The target is dethiobiotin synthase from Hyphomicrobiales.

Target sequence: MSLDVPDTGGRPLVIEGTGGLMVPLSRSTLYIDIFARWQLPIVLCARTELGTINHSLLSIEALRNRTIEILGIAFIGERNSESESAICEIGRVRWLGRLPRLSPLTANSLRAAFSTSFRRDDFNL

Starting binder, a minibinder of 88 residues: DDDADDVEARLRAARAEGKALLIIDLDGALAGLSVRQRRDLYSPLGVPYAQINPDAPPGYLELIVYDDDDDEPREIPILRPDADDDDQ

Backbone model:
């Protein structure tokens, strides 16, 4: 019996990670060290609330110090033009869009929200 | 394990074709969405969807792969801790 691995020949592969970048996998290895081995382009997802500027800018710096490509940053939550523009201007990263709060949360509304809030072409897939 | 090597090889192939990306949620911005809801949100980007397993034991990195063709998600180990020789 073989294990089913993602078939990436004709379809994009999306890998999601949570908890940030400087998260210990072991005493000697951080998640960002693994990401530096993979060298996949990265999309950051950030909240729009207070504290997001510091965390986002530190994360951008950590990725660039390891020569990891950043496609851009996506924001989740209420519009916060000040935080969103500060991160993108200071961090020199592309603003990909913002996912607002959604109601109802159905398969169709979620797919439509992606198309409304983001441009697929910005993800280079 | 051979499965971990297969996944890494497929990641390299997908990267070479420009068909893979990593989404990093910095501080739980998407925590309010279930896995199914995240799959629906990401579906315009591509299928399959994989999650780095947040419940993996310390020192392990595993992917949880969700494919529409599968009845159950598949956990695929990518990294395991080396056998710890000693601290000596």

Every structure and every change in binding described here is computed; none has been measured at the bench.

## Variant 1: D to P at position 68

What the D to P variant at position 68 is predicted to do to binding, relative to the parent sequence, is essentially nothing. D68 sits in a binder loop and has no lasting contact with the target. P68 only grazes target R11. The swap removes a negative charge and adds a compact, rigid residue, but a side chain that was doing so little at the interface probably had little to lose. The parent sequence keeps D68.

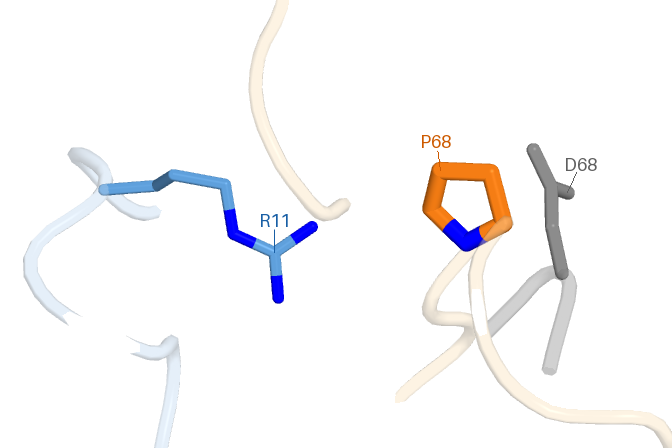
D to P at position 68, with the old side chain in gray, the new one in orange and the target's R11 in blue. Throughout, dashed lines are the polar contacts of just the one model drawn; only those that persist from model to model count as bonds in the text.

## Variant 2: D to G at position 67

Should D to G at position 67 be adopted, the target is expected to be held equally tightly. D67, in the same binder loop, forms a salt bridge with target R11. G67 has no side chain to replace it and makes no steady contact. The model also loses two backbone hydrogen bonds to target R47, from binder D27 and G28. Since the prediction barely moves, the D67 salt bridge probably contributes little. D67 stays.

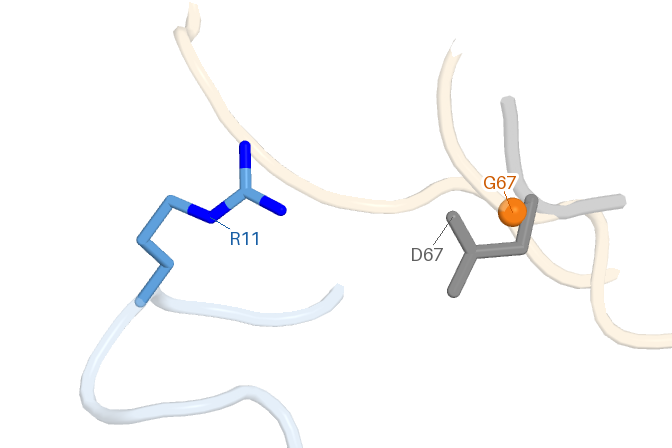
D to G at position 67, shown beside the target's R11.

## Variant 3: D to Y at position 67

Entry for D to Y at position 67: relative to the parent sequence, predicted binding persists unchanged. The salt bridge from D67 to target R11 goes again, but this time a large aromatic ring takes its place and rests against target P6. Exchanging a charge contact for a hydrophobic one leaves the balance where it was. With glycine also neutral here, the likeliest reading is that this loop position has little influence either way. D67 is retained.

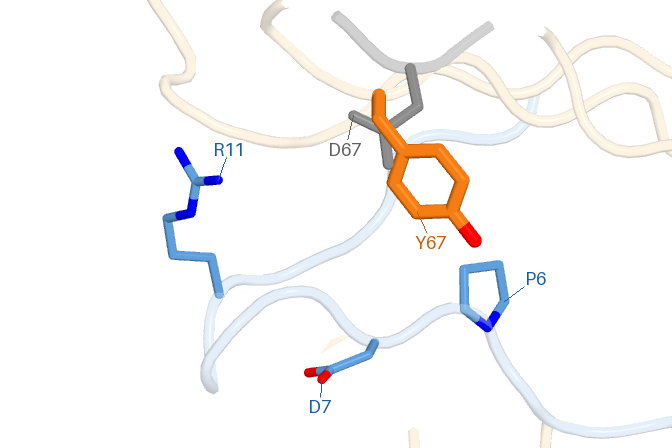
D to Y at position 67, with the target's P6, D7 and R11.

## Variant 4: L to Y at position 26

L to Y at position 26 vs. the parent sequence (predicted binding): a tie. L26 lies in the loop just after the binder's first strand, against target L44, S56 and S59, and its backbone pairs with that of C45. Y26 keeps the three side-chain contacts, reaches H55 and gains a hydrogen bond to S56. However, the backbone pairing with C45 disappears, as do those from neighboring binder D25 to target G19 and G20. The gains and losses may simply offset each other. L26 remains.

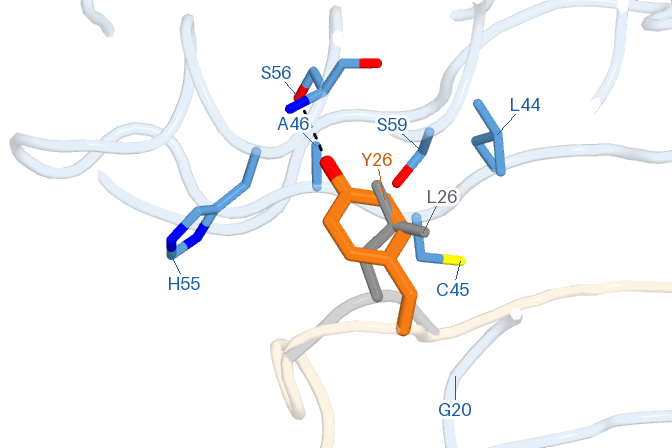
L to Y at position 26, among target residues G20, L44, C45, A46, H55, S56 and S59.

## Variant 5: L to H at position 45

Tried L to H at position 45; binding to the target drops, per model. L45, on the binder's second helix, is packed among target V14, F114, F123 and L125, a thoroughly hydrophobic group. H45 keeps none of these contacts. Nearby, binder P44 also comes away from F114, and D40 from L110. Histidine is more polar than leucine, so it is probably a poor match for this greasy patch. The parent sequence keeps L45.

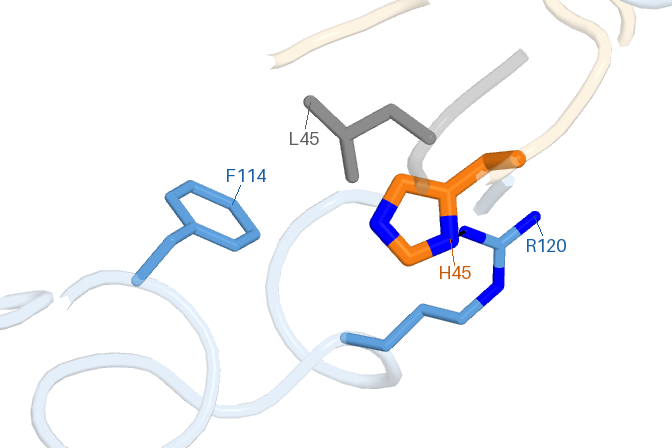
L to H at position 45, with the old binder laid onto the new pose and the target's F114 and R120 drawn.

## Variant 6: I to V at position 52

Mutant: I to V at position 52; predicted classification: affinity-neutral. I52 is on the binder's second strand, where it touches target I15, G17, Y31 and F35 while its backbone pairs with E16. V52 is slightly shorter. It gives up I15 and F35 but holds G17, Y31 and the backbone pairing. Because the side chain remains branched and hydrophobic, the small loss of reach is apparently tolerated. I52 stays in place.

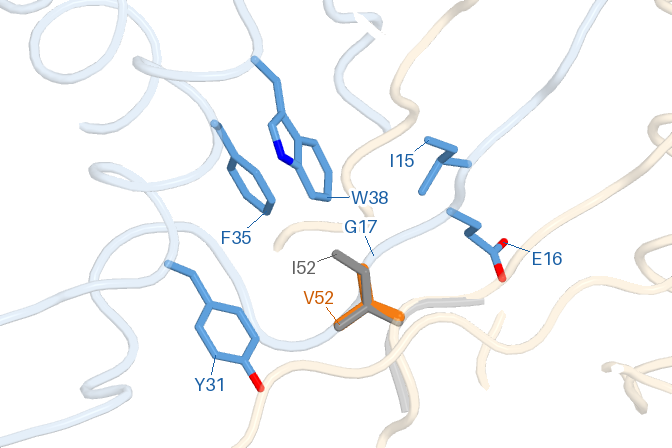
I to V at position 52, with target residues I15, E16, G17, Y31, F35 and W38.

## Variant 7: L to G at position 26

What the L to G variant at position 26 is predicted to do to binding, relative to the parent sequence, is essentially nothing. The leucine side chain that covered target L44, S56 and S59 is gone, and so is the backbone pairing with C45. G26 makes only fleeting contact with target G17, T18, G19, G20 and H55. Such a loss might be expected to cost something, and the contacts do not explain why it doesn't. L26 is kept.

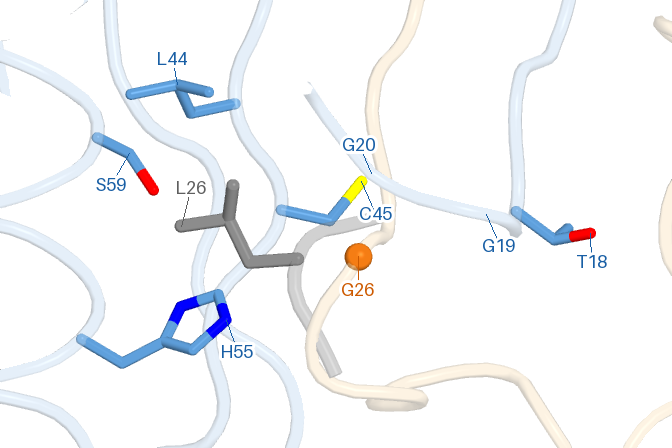
L to G at position 26, with target residues T18, G19, G20, L44, C45, H55 and S59.

## Variant 8: D to N at position 70

Should D to N at position 70 be adopted, the target is expected to be held equally tightly. D70 is a loop residue without steady target contact, and N70 has none either. The swap removes a negative charge while keeping a polar side chain of similar size. In this model the D67 salt bridge to target R11 also vanishes, again at no visible cost. A position this detached from the target probably has little direct say in binding. D70 stays.

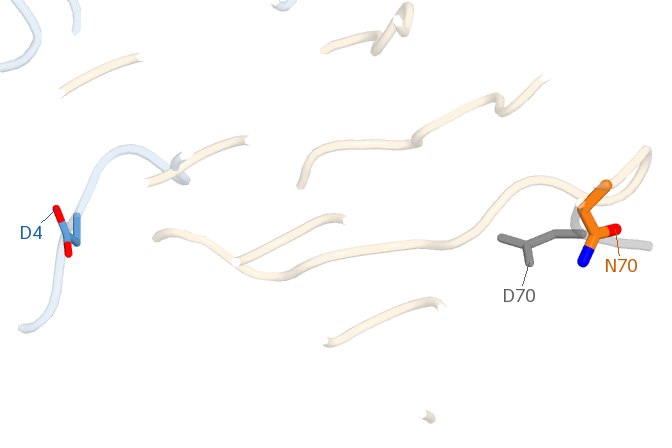
D to N at position 70, shown with the target's D4.

## Variant 9: P to S at position 44

Entry for P to S at position 44: relative to the parent sequence, predicted binding persists unchanged. P44, on the second helix beside L45, lies against target F114, and its backbone hydrogen-bonds to R120. S44 loses both contacts and settles against target R111 instead. The small polar residue appears to find an adequate substitute, though the contacts alone cannot prove that the exchange is even. P44 remains in the parent sequence.

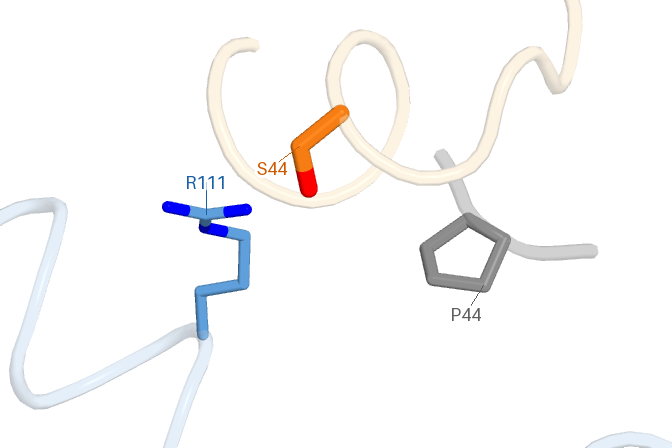
P to S at position 44, with the old binder laid onto the new pose beside the target's R111.

## Variant 10: R to K at position 15

R to K at position 15 vs. the parent sequence (predicted binding): a tie. R15 extends from the first helix, its side chain hydrogen-bonding to the backbone of target Q39 and lying along Q39 and L40. K15 preserves all of this and adds contact with P41. Both side chains are long and positively charged, which probably explains why one stands in for the other so easily. R15 is retained.

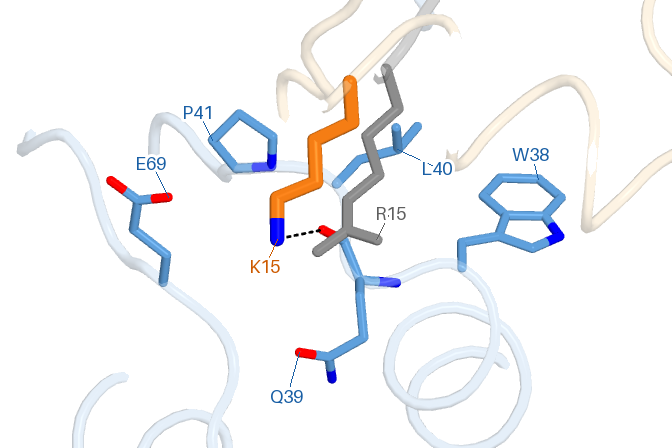
R to K at position 15, with target residues W38, Q39, L40, P41 and E69.

## Variant 11: L to K at position 79

Tried L to K at position 79; binding to the target holds steady, per model. L79 is on the binder's last strand and packs against target I34. K79, long and charged, makes no steady contact. Losing one hydrophobic contact without a predicted penalty suggests that leucine was contributing little here. L79 stays.

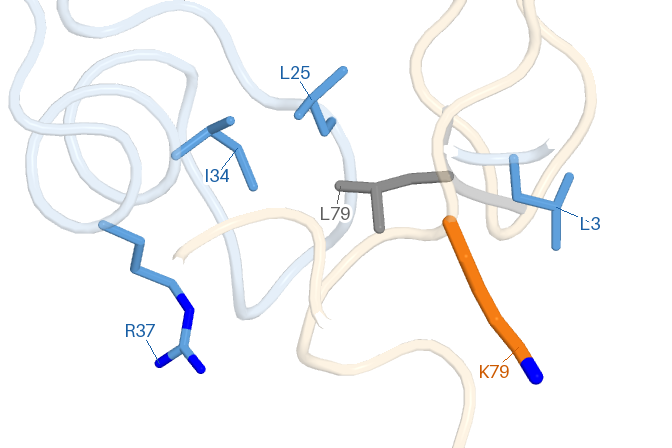
L to K at position 79, with target residues L3, L25, I34 and R37.

## Variant 12: P to V at position 48

Mutant: P to V at position 48; predicted classification: affinity-enhancing. P48 opens the binder's second strand and offers only backbone pairing with target V14. V48 keeps that pairing, adds another with P12, and places its side chain against T8, R11 and L13. Some contacts elsewhere are lost, including L45 with target V14. The extra hydrophobic contact and backbone pairing are the likely source of the gain. V48 is carried forward, so the parent sequence now contains it.

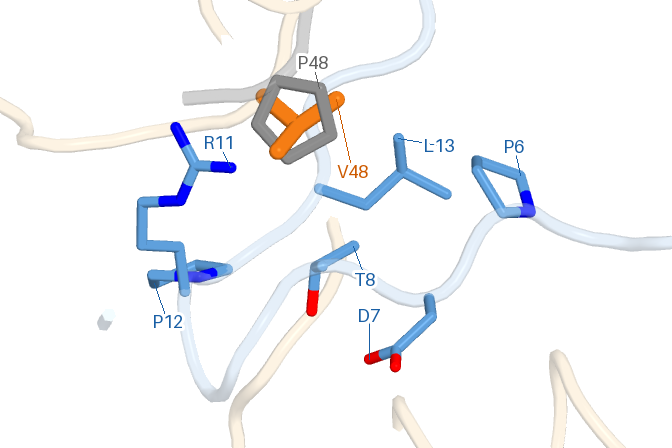
P to V at position 48, with target residues P6, D7, T8, R11, P12 and L13.

## Variant 13: L to F at position 79

What the L to F variant at position 79 is predicted to do to binding, relative to the parent sequence with V48, is improve it. In this parent, L79 only skims target L25 and I34. F79 settles firmly against L25 and T29. The larger aromatic side chain probably covers more of the surface than leucine could. Contacts also shift elsewhere, with binder L11 reaching target I15, so the ring may not deserve all the credit. F79 joins V48 in the parent sequence.

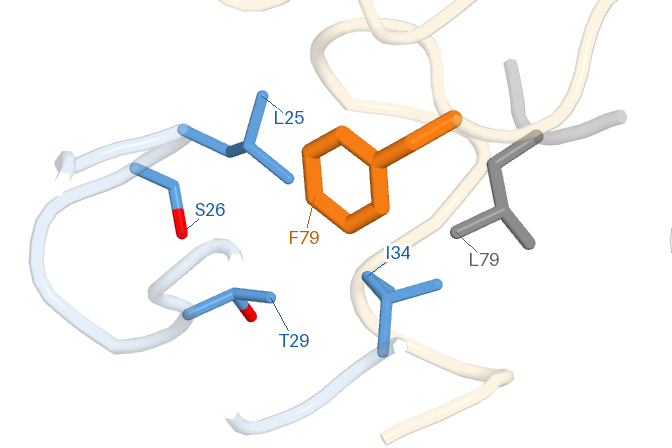
L to F at position 79, with target residues L25, S26, T29 and I34.

## Variant 14: L to V at position 41

Should L to V at position 41 be adopted, the target is expected to be held far more weakly. L41, on the second helix, fits against target L99, L110 and F114. V41 is still hydrophobic but shorter, and it loses L99 while keeping the other two. The missing reach probably leaves this contact underfilled, yet one lost neighbor seems a thin explanation for so large a predicted drop. L41 is kept.

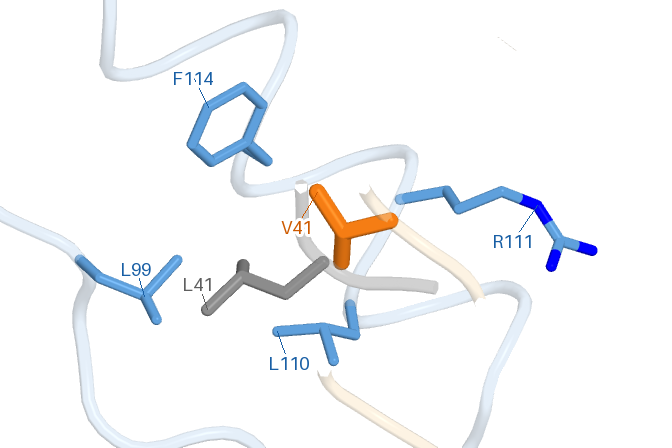
L to V at position 41, with target residues L99, L110, R111 and F114.

## Variant 15: I to L at position 24

Entry for I to L at position 24: relative to the parent sequence, predicted binding persists unchanged. I24 lies in the first strand, its backbone paired with target V43 and C45 and its side chain against G20, L21 and F35. L24 preserves the pairing and F35, trading G20 and L21 for I42 and L44. The two side chains are equal in size and equally greasy, so an even trade is plausible. I24 stays.

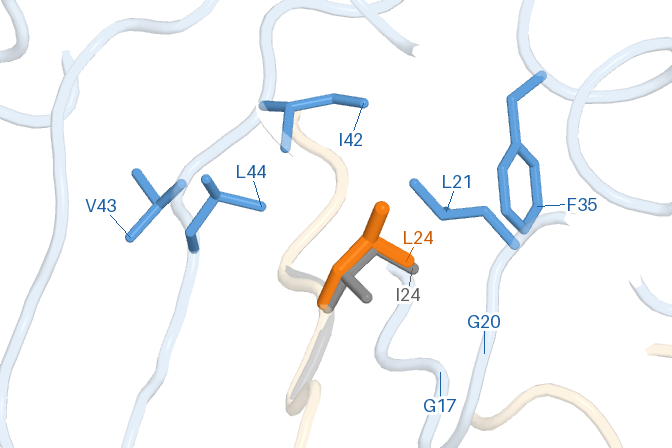
I to L at position 24, with target residues G17, G20, L21, F35, I42, V43 and L44.

## Variant 16: L to I at position 21

L to I at position 21 vs. the parent sequence (predicted binding): a tie. L21, also in the first strand, touches target V14, P41, V43, L71, F123 and L125. I21 drops P41, V43 and L71 but keeps the rest, along with the backbone pairing to L13 and I15. Those surviving contacts, still hydrophobic, may be enough to hold the position. L21 remains.

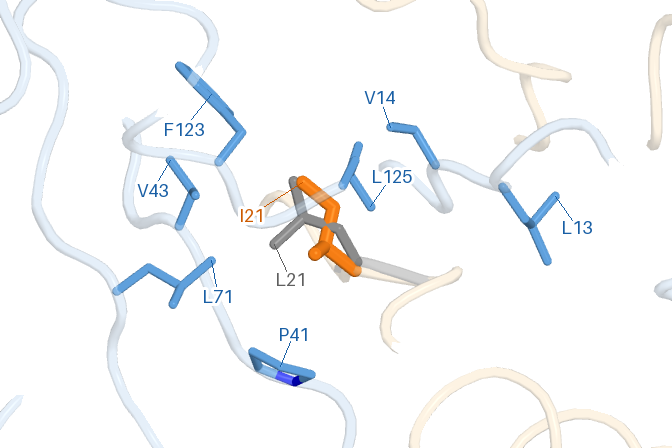
L to I at position 21, with target residues L13, V14, P41, V43, L71, F123 and L125.

## Variant 17: A to V at position 29

Tried A to V at position 29; binding to the target holds steady, per model. A29 sits in a loop against target R47 and I76, and V29 touches the same pair. Nearby, binder D27 exchanges its backbone hydrogen bond to R47 for a salt bridge with that residue. The added bulk reaches no new target residue, which may be why it brings no benefit. A29 is retained.

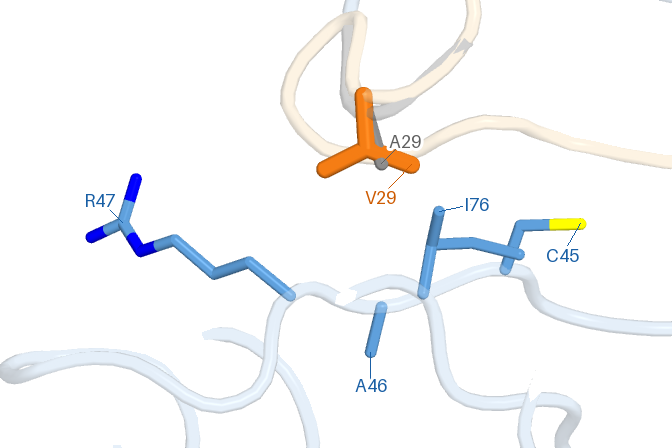
A to V at position 29, with target residues C45, A46, R47 and I76.

## Variant 18: Q to E at position 37

Mutant: Q to E at position 37; predicted classification: affinity-neutral. Q37, on the second helix, rests against target L110. E37 keeps that contact and adds L105. The swap introduces a negative charge, but both neighbors are uncharged leucines, so the charge probably finds neither a partner nor a clash. Q37 stays.

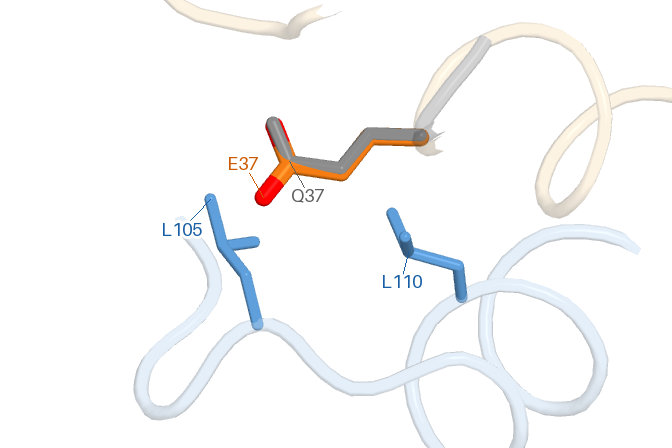
Q to E at position 37, with the target's L105 and L110.

## The best design

The overall best is the starting binder with V48 and F79. It is predicted to bind far better than the start.

Final binder sequence: DDDADDVEARLRAARAEGKALLIIDLDGALAGLSVRQRRDLYSPLGVVYAQINPDAPPGYLELIVYDDDDDEPREIPIFRPDADDDDQ

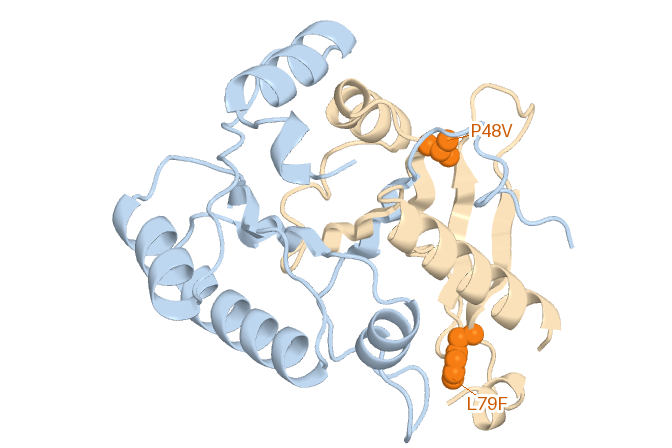
The whole final complex, with the target in pale blue, the binder in pale orange and the side chains that differ from the start as orange spheres.

## What this target wants from a binder

The predictions favor a full-length hydrophobic side chain at binder positions 41 and 45, facing target L99, L110, F114 and F123. Avoid shortening L41 to valine or putting histidine at 45. At position 48, valine is favored over proline, beside target T8, R11 and L13. At 79, phenylalanine against L25 and T29 is favored over leucine; lysine merely matched leucine, before V48 was present.

The first strand pairs its backbone with target L13 to G17 and P41 to C45. Its side chains at 21 and 24 should stay hydrophobic, though their exact shape seems flexible; no polar swap was tried there. Position 52 likewise accepts valine for isoleucine, and position 15 accepts either long, positively charged residue.

Positions 26, 29, 37, 44, 67, 68 and 70 tolerated every swap tried, so they look like poor places to seek large gains. The charged contacts from binder R38 to target E16 and from D40 to R111 persist in the final model. They are sensible to preserve, but their worth remains untested.